# Nanobody replacements against the strand and helices of YgiN

This site on quinol monooxygenase YgiN, from Actinomycetes, poses a mixed chemical problem. An exposed strand offers backbone groups that need precisely placed hydrogen-bond partners, while the neighboring helices present leucines and other nonpolar side chains with polar groups among them. A binder has to cover the greasy surface without leaving buried polar atoms unpaired.

Target sequence: MSVVVVATISPKAEHAEEVRQAVLETVPRVHEEPGCERYSLHEGSDGALVMVEKWESPEALAAHGKADPLSELSGRLEGKLTGPPSVTVLDALPAGDPAKGAL

Starting design, a nanobody of 119 residues: QVQLVESGGGVVQPGRSLRLSCAASGFGSNYYDSGWYRQAPGKQRELVAYIEFFLGDTRYADSVKGRFTISRDNSKNTMYLQMNSLKPEDTAVYYCARIEEFGFRETYWGQGTQVTVSS

Computed backbone of the complex, before any changes:
Amino acid sequence: MSVVVVATISPKAEHAEEVRQAVLETVPRVHEEPGCERYSLHEGSDGALVMVEKWESPEALAAHGKADPLSELSGRLEGKLTGPPSVTVLDALPAGDPAKGAL
Amino acid sequence: QVQLVESGGGVVQPGRSLRLSCAASGFGSNYYDSGWYRQAPGKQRELVAYIEFFLGDTRYADSVKGRFTISRDNSKNTMYLQMNSLKPEDTAVYYCARIEEFGFRETYWGQGTQVTVSS
Repeated sequence: MSVVVVATISPKAEHAEEVRQAVLETVPRVHEEPGCERYSLHEGSDGALVMVEKWESPEALAAHGKADPLSELSGRLEGKLTGPPSVTVLDALPAGDPAKGAL
Repeated sequence: QVQLVESGGGVVQPGRSLRLSCAASGFGSNYYDSGWYRQAPGKQRELVAYIEFFLGDTRYADSVKGRFTISRDNSKNTMYLQMNSLKPEDTAVYYCARIEEFGFRETYWGQGTQVTVSS
């Protein structure tokens, strides 16, 4: 069963550019992880970084949480965030046109 | 502010039961494992019982298997430890823990609740 995740990374203002760059560099590495179907970075007007993700299975998501790209990123970001990232795991409710109503 | 608050500890006679509760508040993530740990005087904190997020699989220390049961009520954001057939060696401060391990490992602890089993 595929899973959708929304994760929010909130940089401290003095580290915003540095954090953004580190997350951007991590994205292609995550795309190579088994079961990664979507890993798409966004930035809000308040500077928060929002990752919209889709993983093949709960097991693939769990493996991602322990994989080197994310572990190395967490080390680079130590002390530079206003708090731990927020991670929300979601179940899809597909509707309408599959190209528009599903990820 | 994130917070974990244990309750339900006390002094009981051997063979009796206690139920510990751990109420969580202020957390934004719904991806986390949960556990109960305990620490007796002069000893290191040890795992007692653990629930994994995805399948809800549980694990127990050998010393408590068959006597203790961990559970959670996600609608109340509360975790429980049912402790049956208590023994003097179960005497310890019991801590609930929330483990958010998603590259950014964070372990959050409650302040602890004392359980004393004595005649």

Residues are numbered sequentially along each chain, without an antibody numbering scheme. The binder starts with its CDR1 loop along the target strand at V87 to V89, CDR2 against target V89 and the helix bearing P58, L61 and A62, and CDR3 between the strand and the helices. All structures and outcomes here come from computational prediction, and real binding may differ.

## Round 1: S29L

With S29L in CDR1, the binder is predicted to bind far worse than the starting design. The serine rests against target V87 and hydrogen-bonds to its backbone, whereas the leucine variant cannot be placed reliably. Leucine has no hydroxyl and may be too bulky this close to the strand.

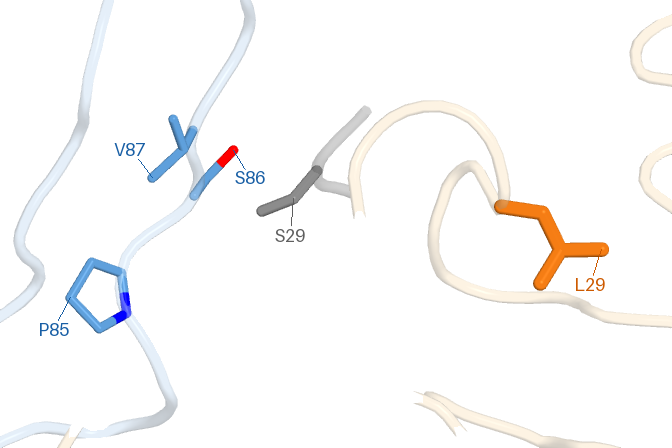
S29L laid onto the earlier design's pose, with the old side chain gray, the new one orange and target P85, S86 and V87 blue. In every panel, a dashed line is a polar contact in that particular model; the description keeps to bonds found in a majority of the models.

## Round 2: E101T

Predicted affinity falls sharply with E101T in CDR3, so the starting design stays. The glutamate only grazes target G65 and K66, yet threonine leaves the binding mode uncertain. Such light contacts do not explain the loss, though a branched, uncharged residue might alter the loop's shape.

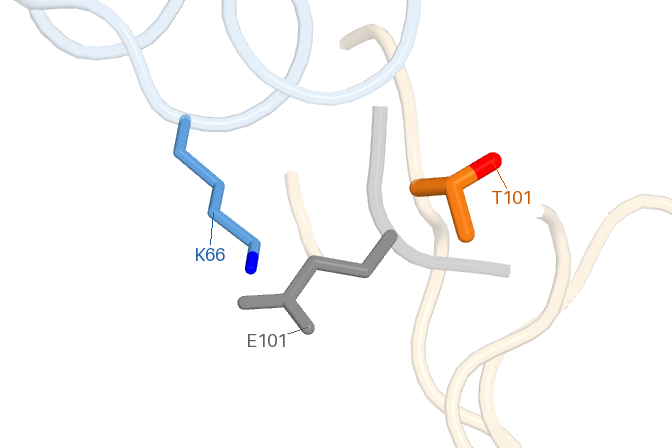
E101T beside target K66.

## Round 3: F102Y

The CDR3 replacement F102Y is predicted to bind better. Phenylalanine lies against target L61, H64, G65, L70 and V87. Tyrosine keeps all of these but G65 and adds hydrogen bonds to target E53 and H64, suggesting that its hydroxyl satisfies polar groups in an otherwise greasy pocket. Elsewhere, binder E101 gains a salt bridge to target K66, and binder E106 leaves target P84. F102Y is carried forward.

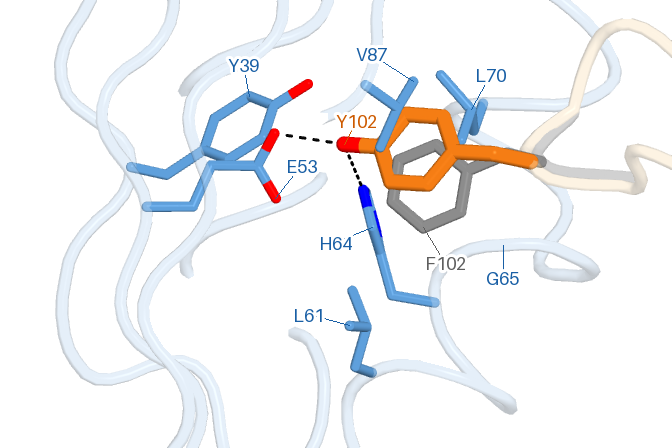
F102Y among target Y39, E53, L61, H64, L70 and V87.

## Round 4: Y31K

Y31K in CDR1 makes the modelled interaction much weaker than in the best design so far. The tyrosine covers target L61, V87 and V89, and with lysine no dependable complex emerges. A flexible, charged side chain is probably a poor substitute for a ring on this nonpolar patch.

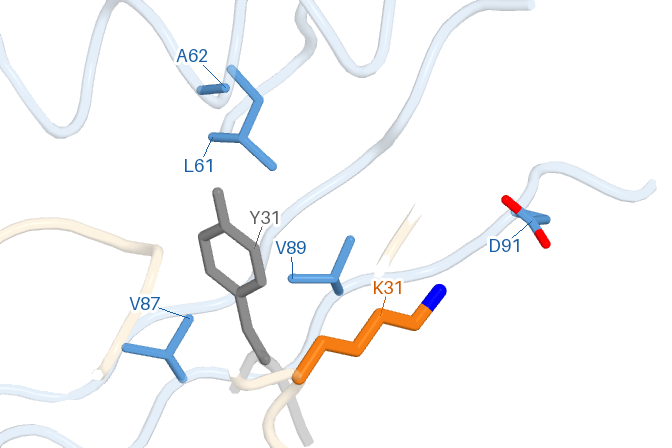
Y31K with target L61, A62, V87, V89 and D91.

## Round 5: N30D

The calculation strongly disfavors N30D in CDR1. The asparagine pairs backbone to backbone with target V87, touches T88 and V89, and hydrogen-bonds to the V89 backbone. Aspartate has nearly the same shape, but its charged side chain cannot donate a hydrogen bond, which may be why this variant finds no settled position.

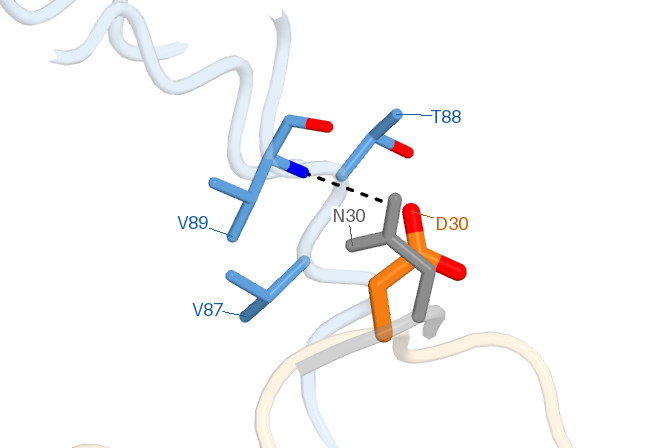
N30D alongside target V87, T88 and V89.

## Round 6: S29M

S29M is predicted to bind far worse. The serine's hydrogen bond and packing at target V87 give way to a complex too uncertain to interpret. Methionine is unbranched and more flexible than leucine, so flexibility seems not to make up for extra size or the missing hydroxyl.

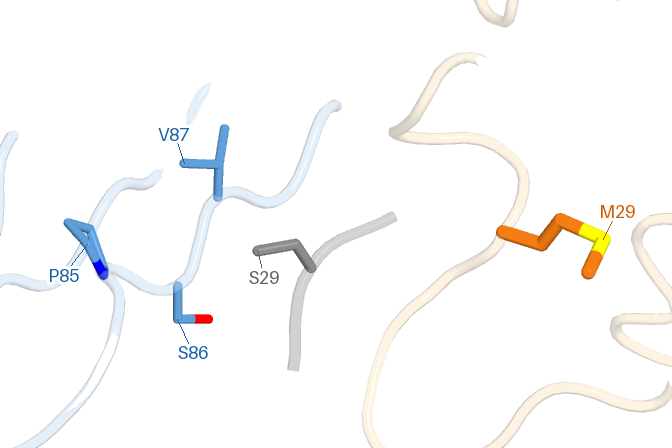
S29M superposed on the earlier design's pose, near target P85, S86 and V87.

## Round 7: E101G and G103L

Combining E101G and G103L in CDR3 lowers predicted affinity greatly. Beforehand, binder E101 forms a salt bridge with target K66, and the backbone of binder G103 hydrogen-bonds to target G65 and S74. The variant has no reliable placement. Both replacements change where the loop can flex, and this round cannot separate their effects.

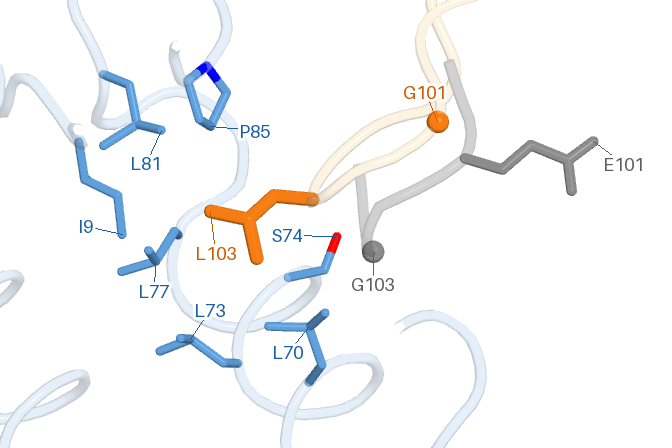
G103L and E101G, with target I9, L70, L73, S74, L77, L81 and P85.

## Round 8: Y102N

The modelled interaction gets much weaker with Y102N. The tyrosine bonds to target E53 and H64 while fitting against L61, L70 and V87, and asparagine yields no trustworthy arrangement. Its amide can form hydrogen bonds, but is probably too short to reach the same partners or fill the pocket.

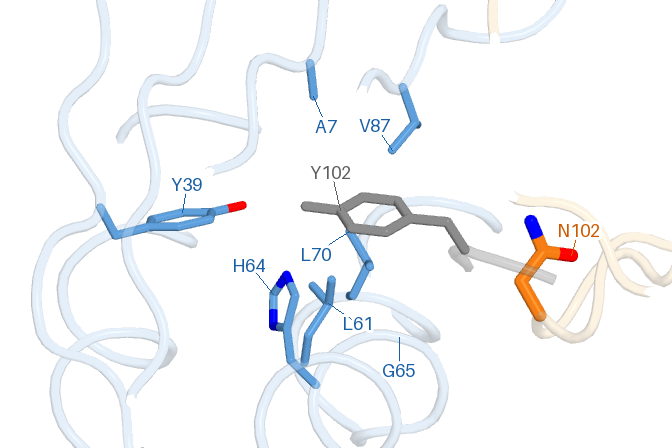
Y102N laid onto the earlier design's pose, among target Y39, L61, H64, L70 and V87.

## Round 9: Y102G

Y102G is heavily disfavored by the calculation. Glycine removes both the hydroxyl that meets target E53 and H64 and the ring that meets L61, L70 and V87, leaving the binder's position unresolved. Together with the asparagine result, this suggests that the ring is an anchor.

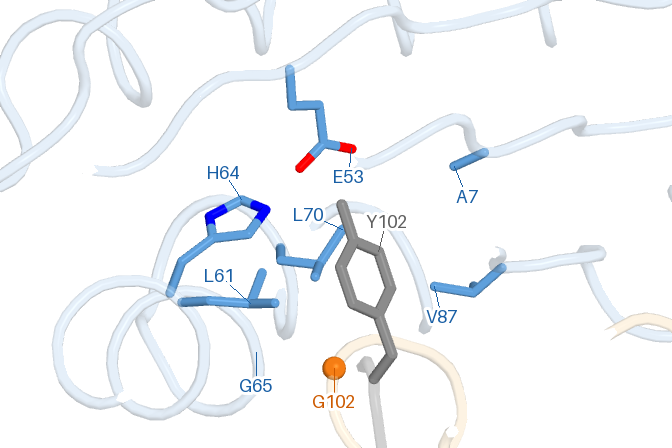
Y102G overlaid on the earlier design's pose, with target E53, L61, H64, L70 and V87.

## Round 10: S29G and F53L

Predicted affinity is about unchanged when S29G in CDR1 accompanies F53L in CDR2, and neither is kept. Glycine gives up the serine's contacts with target V87 and makes a backbone hydrogen bond to S86. Binder F53 touches target V89, while the leucine has no consistent partner.

Binder Y31 also gains a backbone pairing with target V87. Against that, binder G28 loses its bond to target S86, binder E101 its salt bridge to target K66, and binder Y102 its contact with target L61. CDR1 appears able to rearrange around a small residue at 29, although opposing effects of the replacements could be cancelling.

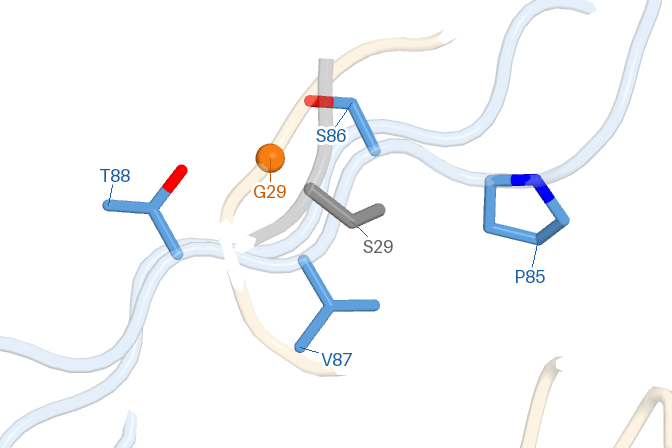
S29G next to target P85, S86, V87 and T88.

## Round 11: F104T and Y108M

The CDR3 pair F104T and Y108M is predicted to bind far worse. Binder F104 spreads over target S74, L77, L81 and P85, while binder Y108 only brushes P84. No clear binding mode remains. Losing the phenyl ring is a plausible cause, but either replacement could be responsible.

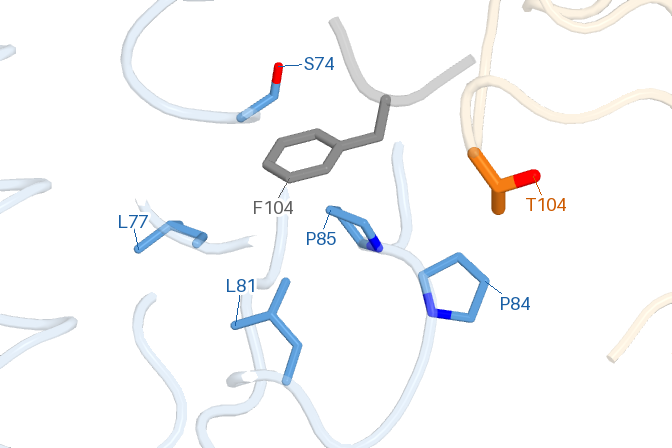
F104T placed on the earlier design's pose, near target S74, L77, L81, P84 and P85.

## Round 12: Y108A

Y108A alone brings a steep fall in predicted affinity. The tyrosine's marginal contact with target P84 does not explain why the alanine variant lacks a definite position. The ring may support the conformation of CDR3, so the previous round's loss cannot simply be assigned to F104T.

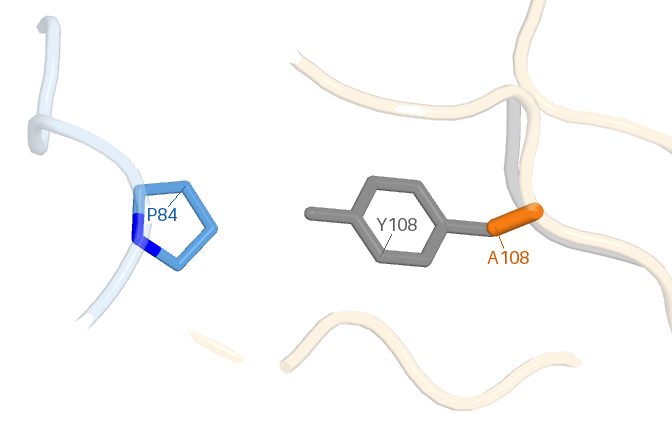
Y108A laid onto the earlier design's pose, beside target P84.

## Round 13: S29Q

With S29Q, the modelled interaction becomes far weaker. Serine bonds to the backbone of target V87, and although glutamine can also donate hydrogen bonds, it gives no convincing complex. Polarity alone therefore seems insufficient when the side chain is long.

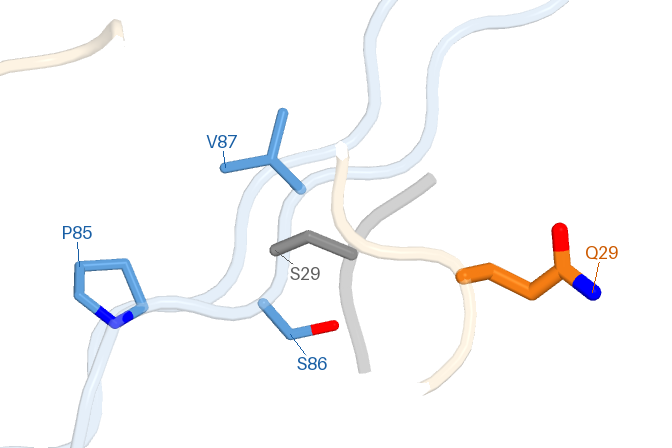
S29Q near target P85, S86 and V87.

## Round 14: S29Y

The calculation disfavors S29Y by a wide margin, and the best design so far still carries only F102Y. The serine's close fit at target V87 is replaced by an uncertain placement. Leucine, methionine, glutamine and tyrosine all fare badly here, while glycine is tolerated alongside F53L, which points to a size limit.

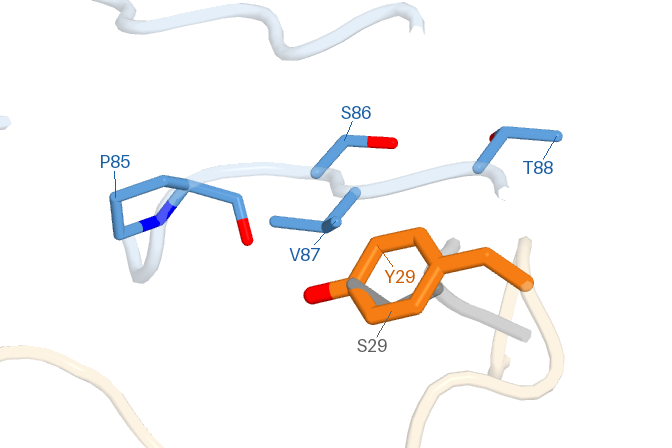
S29Y superposed on the earlier design's pose, with target P85, S86, V87 and T88.

## Round 15: G103L

Predicted affinity rises with G103L alone. Glycine offers only backbone hydrogen bonds, to target G65 and S74. Leucine keeps the S74 bond, loses the one to G65, and settles against target L70, L73, S74 and P85. Burying this largely nonpolar surface probably accounts for the gain, and G103L is carried forward.

Binder F54 and F104 gain contacts with target A62 and E78, respectively, while binder Y31 and Y102 lose theirs with target L61. The comparison with round 7 implicates E101G in that loss. Yet the salt bridge from binder E101 to target K66 disappears here too, so it is unlikely to be why the glutamate matters.

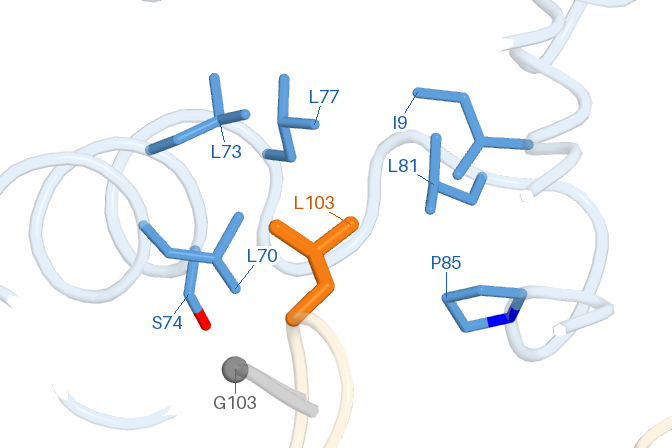
G103L among target I9, L70, L73, S74, L77, L81 and P85.

## Round 16: G28V and F54L

Together, G28V in CDR1 and F54L in CDR2 are predicted to bind far better, and both are carried forward. Valine trades the glycine's backbone hydrogen bond with target S86 for packing against that residue. Leucine retains the phenylalanine's contacts with target L61 and A62 but releases P58, and neighboring binder L55 now lies against target P58 and E59.

The smaller residue at 54 may let CDR2 sit more snugly on the helix, while valine may stiffen CDR1 and cover more of the strand. Neither replacement is tested alone, so the credit belongs to the pair.

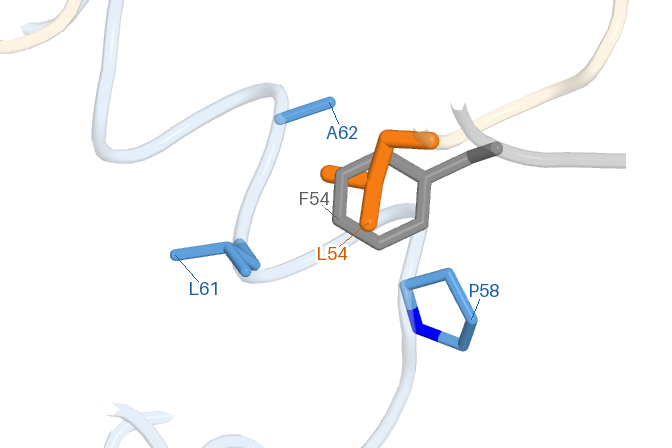
F54L beside target P58, L61 and A62.

## Round 17: L54N

L54N weakens the modelled interaction relative to the best design so far, so leucine stays. It covers target L61 and A62, whereas asparagine touches only P58. The side chains are similar in size, suggesting that this part of the helix prefers a hydrocarbon to a polar amide.

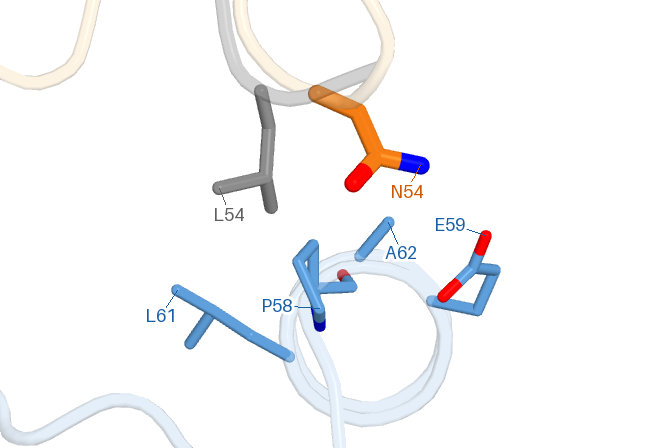
L54N with target P58, E59, L61 and A62.

## Round 18: S29Y and L55H

Predicted affinity drops greatly with S29Y and L55H. In the best design so far, binder S29 bonds to the backbone of target P85 and V87, and binder L55 rests on target P58 and E59. The variant cannot be positioned with confidence. S29Y causes a large loss on its own in round 14, so this says little about histidine at 55.

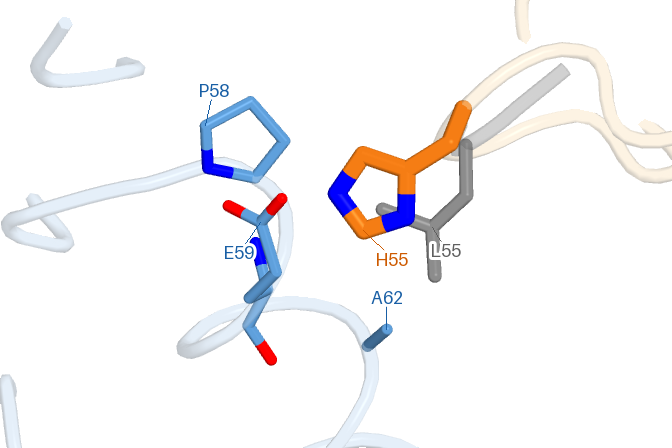
L55H overlaid on the earlier design's pose, near target P58, E59 and A62.

## Round 19: L55V and F104T

The variant with L55V and F104T is predicted to bind worse and is not kept. Valine at binder 55 retains target E59 but loses P58. Threonine at binder 104 keeps only target P85, giving up S74, L77, E78 and L81. Binder L103 gains contacts with target I9 and L77, and binder E106 with target P84, apparently without making up the difference. Both replacements shrink a side chain, and their shares of the loss are unknown.

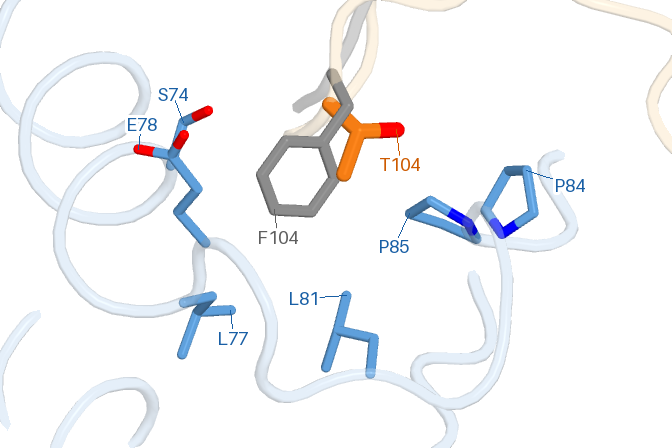
F104T among target S74, L77, E78, L81, P84 and P85.

## The design with G28V, F54L, F102Y and G103L

The best design overall comes from round 16. It is predicted to bind far better than the start, and its interface is modelled with confidence.

Final sequence: QVQLVESGGGVVQPGRSLRLSCAASGFVSNYYDSGWYRQAPGKQRELVAYIEFLLGDTRYADSVKGRFTISRDNSKNTMYLQMNSLKPEDTAVYYCARIEEYLFRETYWGQGTQVTVSS

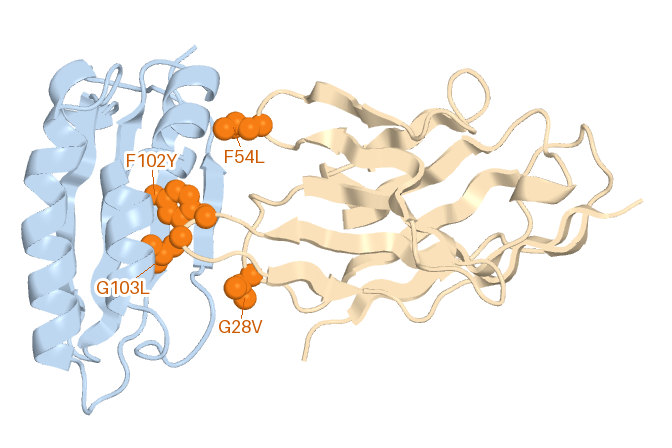
The whole final complex, with the target pale blue, the binder pale orange and side chains that differ from the start as orange spheres.

## What this target wants from a binder

Along the target strand, the predictions favor a close backbone fit. Binder S29 and N30 supply hydrogen bonds to the main chain of target P85, V87 and V89, while binder Y31 covers the valine side chains. Position 29 is best kept small, and the calculation disfavors aspartate at 30 and lysine at 31.

Between the strand and helices, the predictions favor large, mostly nonpolar side chains in CDR3. Binder Y102 combines a ring with a hydroxyl that reaches target E53 and H64, and binder L103 covers the surface around target L70 and L73. Single replacements support both choices. Binder F104 extends the packing to target L77 and L81, although the evidence against shrinking it comes only from paired replacements.

On the helix from target P58 to A62, the favored design places leucines at binder 54 and 55, and asparagine at 54 lowers predicted affinity. F54L is supported only together with G28V, so they are best kept as a pair. Finally, the predictions favor retaining binder E101 and Y108: they make little lasting contact with the target, yet every variant that replaces either is predicted to bind far worse.